The target is a transcriptional regulator from Ferrovum.

Target sequence: MKPILLAYLRTLSVSQKDELAHACNTSIGYIRKACSKGQLLSPERCVLIEQISQGVVTRKDLRPDDWHLIWPEKKQDWSMPLTQGSTN

Starting nanobody, numbered sequentially along the chain: QVQLVESGGGLVQAGGSLRLSCAASGSTSSIYLMGWYRQAPGKQRDFLAVIFSSGDTLYADSVKGRFTISRDNAKNTAYLQMNSLKVEDTAVYYCAALRKNSVTKWYWGQGTQVTVSS

In silico complex, binder last:
Amino acid sequence: MKPILLAYLRTLSVSQKDELAHACNTSIGYIRKACSKGQLLSPERCVLIEQISQGVVTRKDLRPDDWHLIWPEKKQDWSMPLTQGSTN
Amino acid sequence: QVQLVESGGGLVQAGGSLRLSCAASGSTSSIYLMGWYRQAPGKQRDFLAVIFSSGDTLYADSVKGRFTISRDNAKNTAYLQMNSLKVEDTAVYYCAALRKNSVTKWYWGQGTQVTVSS
């Protein structure tokens, strides 16, 4: 687990941490335990964390050894033109 | 409730420098962090840097050592100093802000074009 997730979490308030964990269908305690034990978060949670953090923490950051096997489409360096700022 | 306006974009030769500004207006006391992103044609929007109200910063690995984010709290303005620019830095640069009591309520500027020519 890359230290950028821990750095990002450290900057969040208690309510922001709980909101993040709820959006990822988990608890902040689970996320912290996974970080401390070096356990990987599920691919779904990695995508959600990237989306919620607006790329401050990426799925490549969270799964550095196997992201390209799980998301081979990202090897092409293509982007989705829509952002979460498109009014929804 | 918060409006962000970027400025300082333009055309610059490779190896050059450029400073972007992002002025925030409206309910600016509720801003927790400000940051910079960019999007090149056909690519996804990339995170570059954030600065928190505390002054703490985080950078993407791709720009560490070349880009510096700073903030003037009195002016509610964030800056991105970009040095040693490369052609691959060509993109629309977006300012972003996150509200204090949310992880999902991001505000975005309209973007400013930066073009780096060889």

All structures and outcomes here are model predictions, not experimental results.

## Design 1: L58→M

With L58→M installed in CDR2, the nanobody was predicted to be an equivalent binder. Leucine had grazed the target's A7 and V56, while the longer methionine lay against I4 and V56. The added hydrophobic contact brought no clear benefit, so L58 stayed.

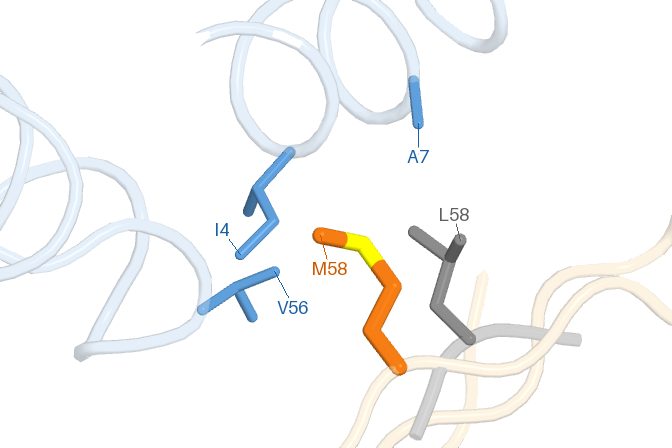
L58→M near target I4, A7 and V56, with the old side chain gray, the new one orange and target residues blue. These views use one predicted model apiece and draw its polar contacts as dashes; the text follows the consensus of the predictions, so the two can differ.

## Design 2: K100→S

Introducing K100→S in CDR3 raised predicted binding. Both lysine and serine hydrogen-bonded to target Q16 through their backbone, and the binder's V103 lost its packing against Q16, so the contacts did not explain the gain. This design became the baseline.

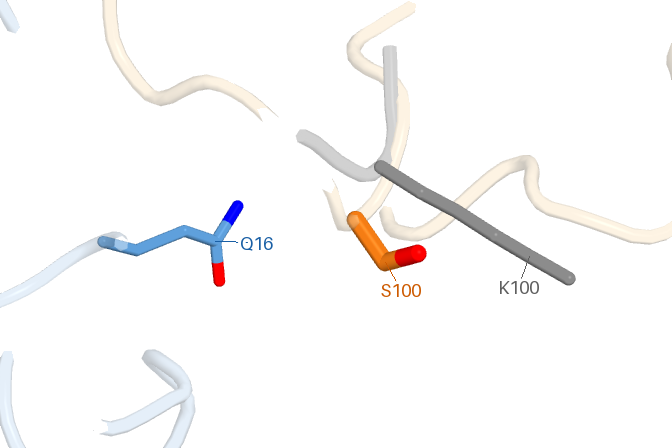
K100→S beside target Q16.

## Design 3: Y32→N and R99→W

After Y32→N in CDR1 and R99→W in CDR3, the modelled interface was more stable. Tyrosine had rested on target T11 and L12 and hydrogen-bonded to their backbones. Asparagine kept the T11 bond and added one to Q16, which W99 also engaged through its backbone where arginine had only brushed it.

The binder's S100 gained a backbone bond to target S13 and V103 regained Q16, although T104 lost its bond to E19. A richer polar network around Q16 may have helped, but neither change was tested alone. Both were carried forward.

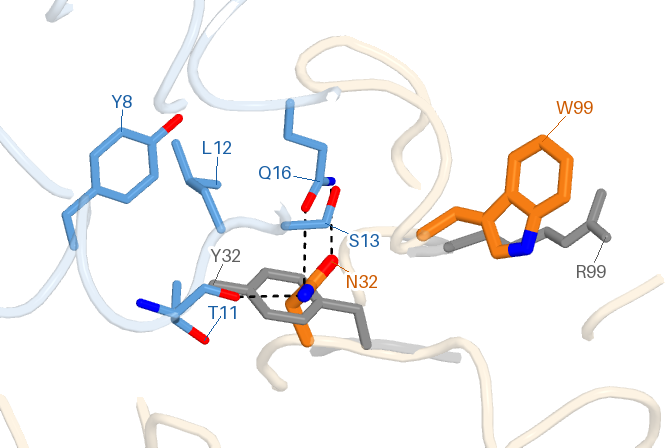
Y32→N and R99→W with target Y8, T11, L12, S13 and Q16.

## Design 4: S100→K

All told, the S100→K variant was predicted to bind no differently. The restored lysine made the same backbone bonds to target S13 and Q16 as serine, suggesting that serine's earlier advantage depended on its surroundings. The baseline kept S100.

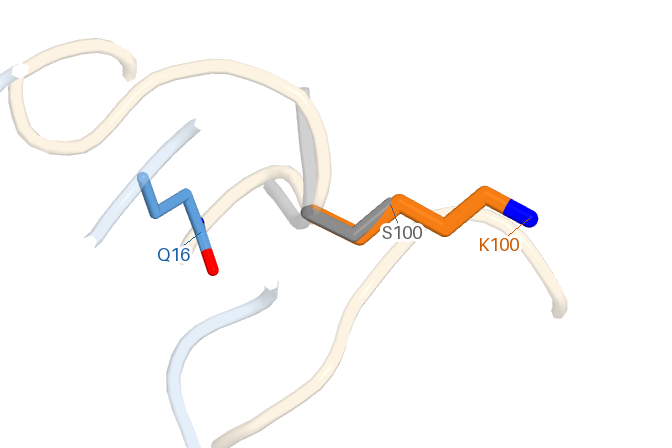
S100→K beside target Q16.

## Design 5: V103→I and T104→D

The CDR3 pair V103→I and T104→D worsened predicted binding. Valine had nestled among target L12, Q16, E19, L20 and I52, and isoleucine kept all but L12. Aspartate put a negative charge close to target E19, which threonine had only skimmed. Repulsion, a poorer fit at 103, or both could have been responsible. The pair was dropped.

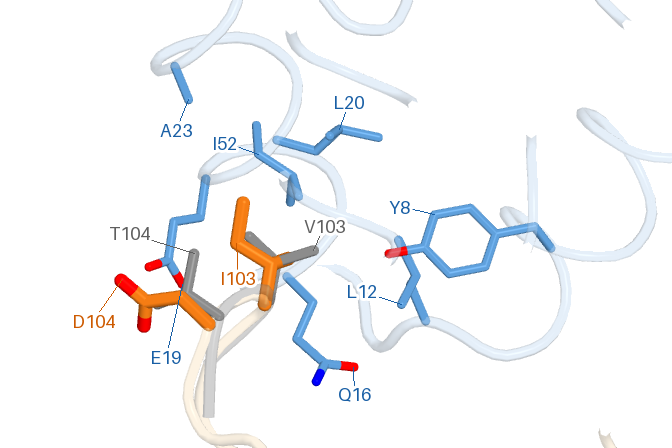
V103→I and T104→D among target Y8, L12, Q16, E19, L20, A23 and I52.

## Design 6: D56→E and S102→V

D56→E in CDR2 with S102→V in CDR3 greatly weakened predicted binding, and the model could not place the binder reliably. Its D56 had made only marginal contact with target R10, whereas S102 had bonded to Q16 through its backbone and also to E19. Losing a hydroxyl beside that carboxylate was a plausible cause, though not an isolated one. The baseline stood.

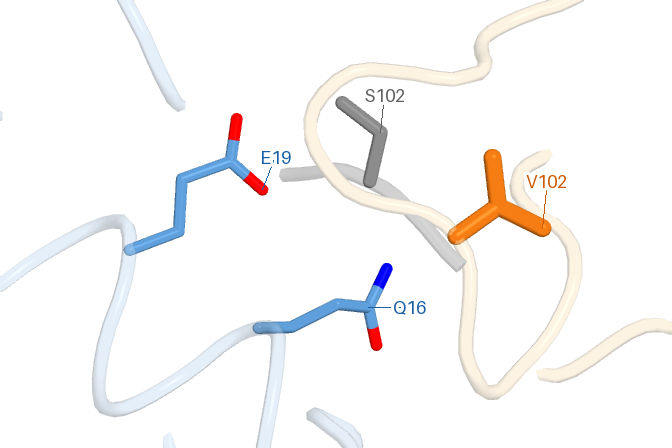
S102→V near target Q16 and E19, with the variant laid onto the earlier pose.

## Design 7: V103→T

With V103→T installed, the nanobody was predicted to be an inferior binder. Threonine lost valine's packing and its backbone bond to target E19, bonding to Q16 instead. The binder's S100–S13 and S102–E19 bonds to the target also disappeared, although L98 gained contact with target Y8. Threonine is shaped much like valine, so its hydroxyl probably suited the patch around target L12, L20 and I52 poorly. V103 was retained.

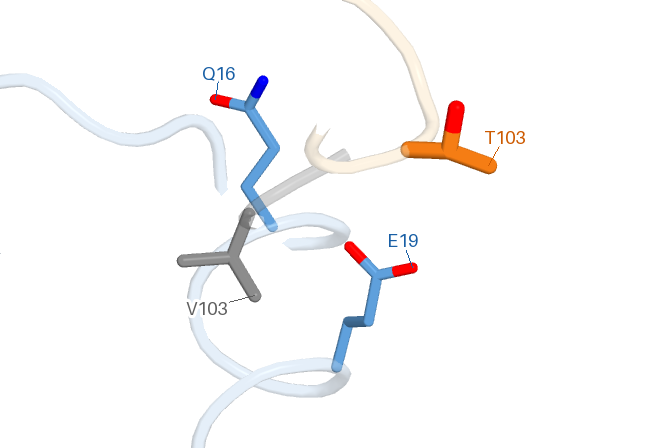
V103→T near target Q16 and E19, with the old binder laid onto the new pose.

## Design 8: L98→G and T104→G

Introducing L98→G and T104→G in CDR3 lowered predicted binding. Position 98 lost its light contact with target L12 and Q16, while 104 still skimmed E19 and I52. Elsewhere, the binder's N32 lost its bond to the target's T11 backbone, and S102 lost its bond to Q16. The glycines may have loosened the loop, and neither was kept.

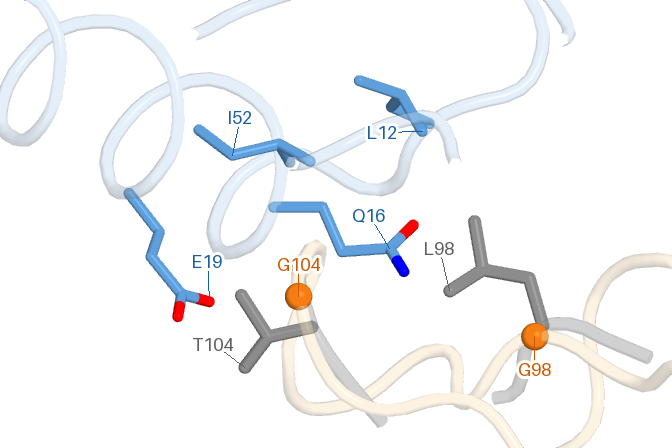
L98→G and T104→G with target L12, Q16, E19 and I52.

## Design 9: S53→D and S54→Y

After S53→D and S54→Y in CDR2, the modelled interface was far more stable. The serines had scarcely reached target T11 and R10, respectively. Aspartate now hydrogen-bonded to T11, while tyrosine lay across R10 and T11 and bonded to the backbone of A7. The larger side chains apparently engaged an underused stretch of helix, though their separate contributions were unknown. This became the baseline.

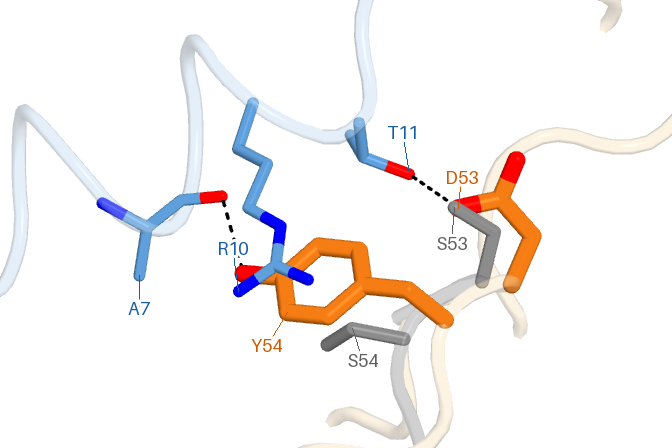
S53→D and S54→Y against target A7, R10 and T11.

## Design 10: F52→D and N101→S

The variant with F52→D in CDR2 and N101→S in CDR3 was predicted to bind much more weakly, with no dependable binding position. Phenylalanine had covered target A7, Y8, T11 and V56, while N101 had only brushed Q16 and E19. Putting a carboxylate on that largely nonpolar surface was the likelier cause, but the changes were not separated. Both were discarded.

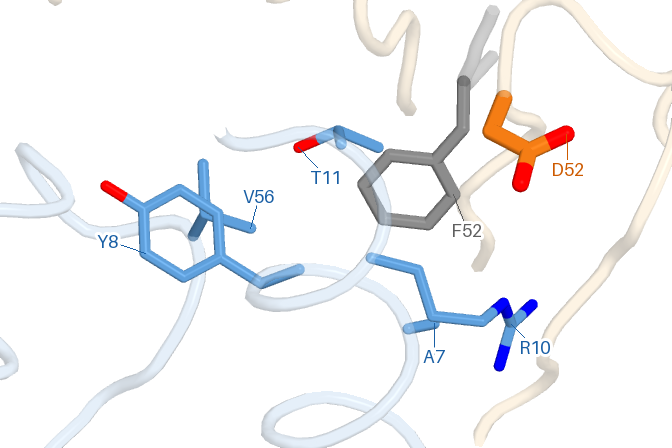
F52→D with target A7, Y8, R10, T11 and V56.

## Design 11: L33→M and T104→Y

The pairing of L33→M in CDR1 and T104→Y in CDR3 left predicted binding about the same. Methionine reached target Y8 and V56 where leucine had grazed T11, and tyrosine turned slight contact with E19 and I52 into packing. The binder's V103 lost target L20, however, perhaps offsetting those gains. The baseline was unchanged.

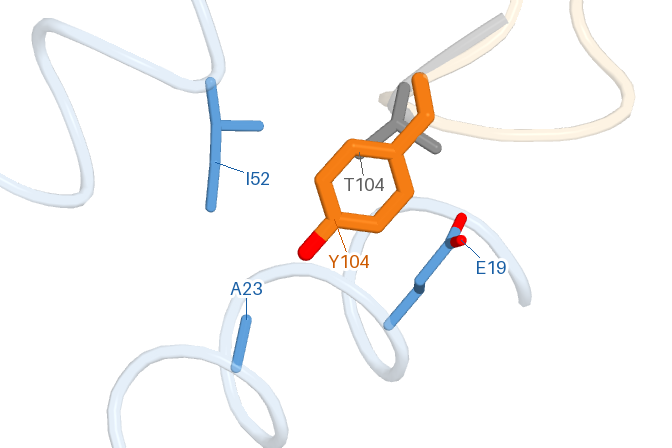
T104→Y near target E19, A23 and I52.

## Design 12: V50→F and S100→W

V50→F in CDR2 with S100→W in CDR3 sharply weakened predicted binding and left the binder's placement uncertain. V50 had lightly touched target V56, and the S100 backbone had bonded to S13. Either bulky ring might have crowded the interface, and neither was adopted.

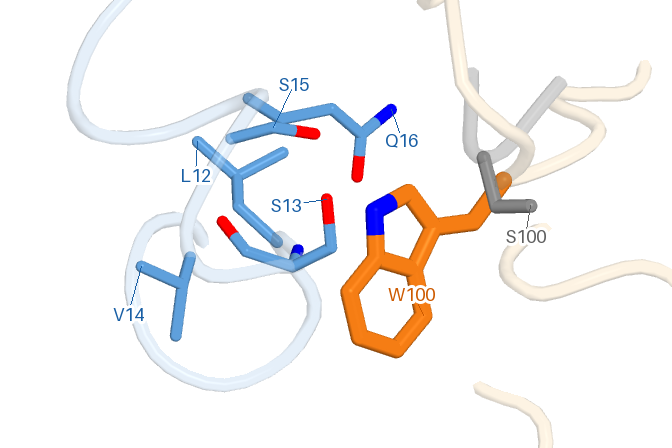
S100→W near target L12 through Q16, with the variant laid onto the earlier pose.

## Design 13: L98→F and Y107→L

With L98→F and Y107→L installed in CDR3, the nanobody was expected to be a poorer binder. Phenylalanine pressed against target L12 and Q16, which leucine had only grazed, while neither residue at 107 held a steady contact. The binder's F52 lost target V56, and S100 and S102 lost their backbone bonds to S13 and Q16. The pair may have disturbed the loop's seating, and it was set aside.

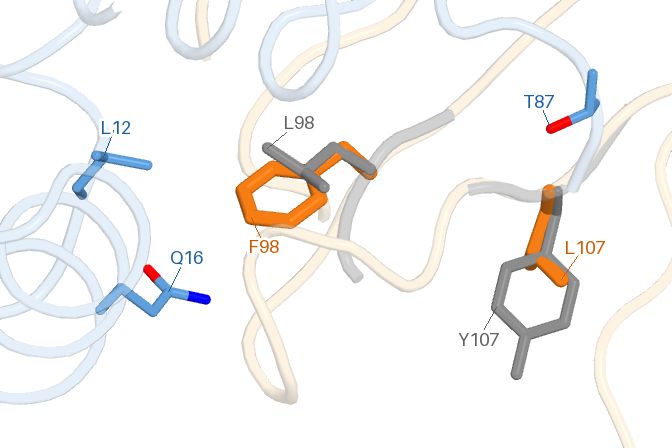
L98→F and Y107→L with target L12, Q16 and T87.

## Design 14: D56→K and W99→Y

Introducing D56→K in CDR2 and W99→Y in CDR3 left predicted binding intact. Lysine lay against target A7 where aspartate had brushed R10, and the binder's L33 gained contact with target Y8. Tyrosine kept tryptophan's backbone bond to Q16, suggesting that the exact ring mattered little. Neither change was carried forward.

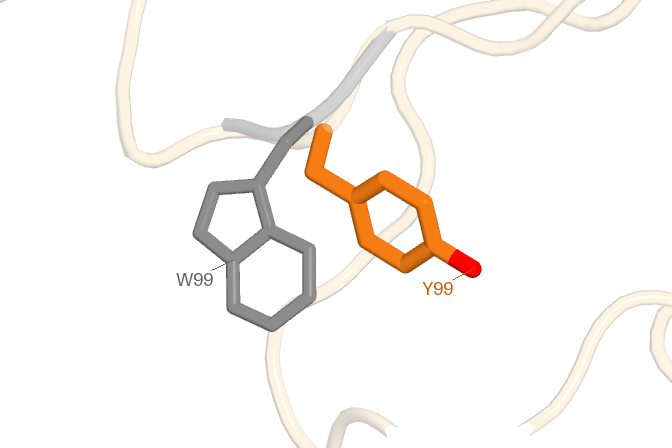
W99→Y, with no target residue close enough to be drawn.

## Design 15: N101→R

After N101→R in CDR3, the modelled interface was about as stable as before. Asparagine had skimmed target Q16 and E19. Arginine added a glancing contact with S15 but formed no salt bridge to E19, consistent with a peripheral position. N101 stayed.

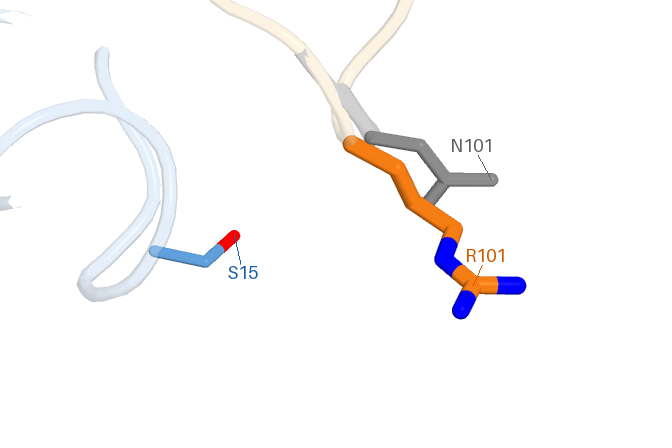
N101→R beside target S15.

## Design 16: V50→L

All told, the V50→L variant was predicted to bind more weakly. This CDR2 leucine met target V56 more fully than valine had, but the pose shifted. The binder's Y37, L58 and T104 gained contacts with target S53, A7 and I52, respectively. Meanwhile its N32 lost packing and a backbone bond at target T11, and F47 lost G55. The extra bulk probably displaced the binder, so V50 remained.

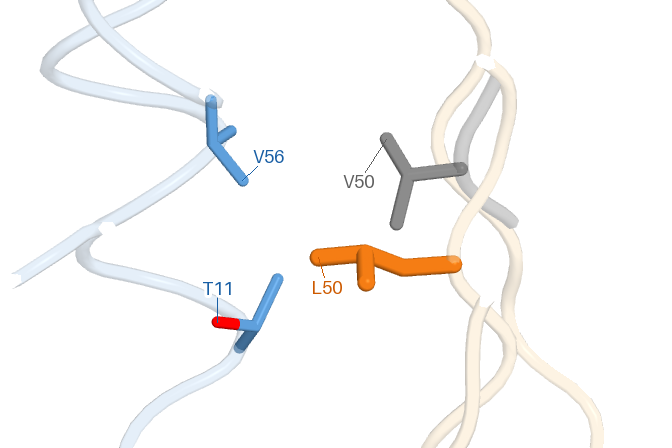
V50→L near target T11 and V56.

## The resulting nanobody

Design 9 was the best overall, combining Y32→N, S53→D, S54→Y, R99→W and K100→S. It was predicted to bind far better than the starting nanobody, with a confidently modelled interface.

Final sequence: QVQLVESGGGLVQAGGSLRLSCAASGSTSSINLMGWYRQAPGKQRDFLAVIFDYGDTLYADSVKGRFTISRDNAKNTAYLQMNSLKVEDTAVYYCAALWSNSVTKWYWGQGTQVTVSS

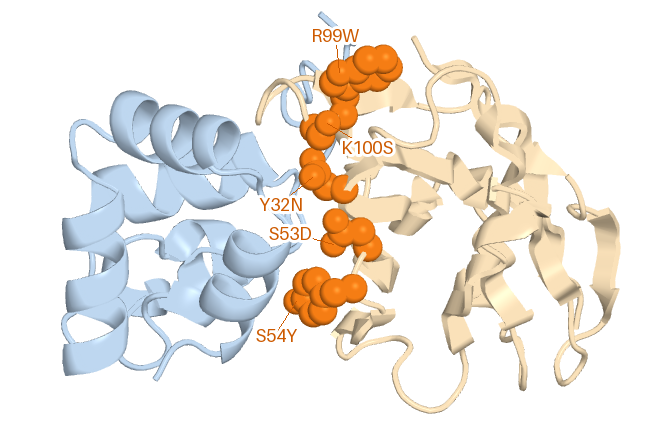
The final complex, with the target pale blue, the binder pale orange and the changed side chains as orange spheres.

## What this target wants

Along the target helix bearing A7, R10 and T11, the predictions favored aromatics at binder positions 52 and 54, with hydrogen-bonding side chains such as N32 and D53 beside T11. Around target S13, Q16 and E19, they favored backbone bonds from binder residues 99, 100, 102 and 103, together with serine at 102. A compact nonpolar valine at 103 suited the patch formed by target L12, L20 and I52. The binder's Y37, F47, W106 and W108 provided aromatic cover for target I52 through V56, though none was varied.

Binder positions 58 and 101 accepted the substitutions tried alone, without gain. The clearest things to avoid were a polar residue at 103 and extra bulk at 50. Paired changes also argued, less conclusively, against acids at 52 or 104, valine at 102, tryptophan at 100, and replacing L98 with glycine or phenylalanine. Added contacts were no guarantee of better predicted binding when they came at the cost of existing ones.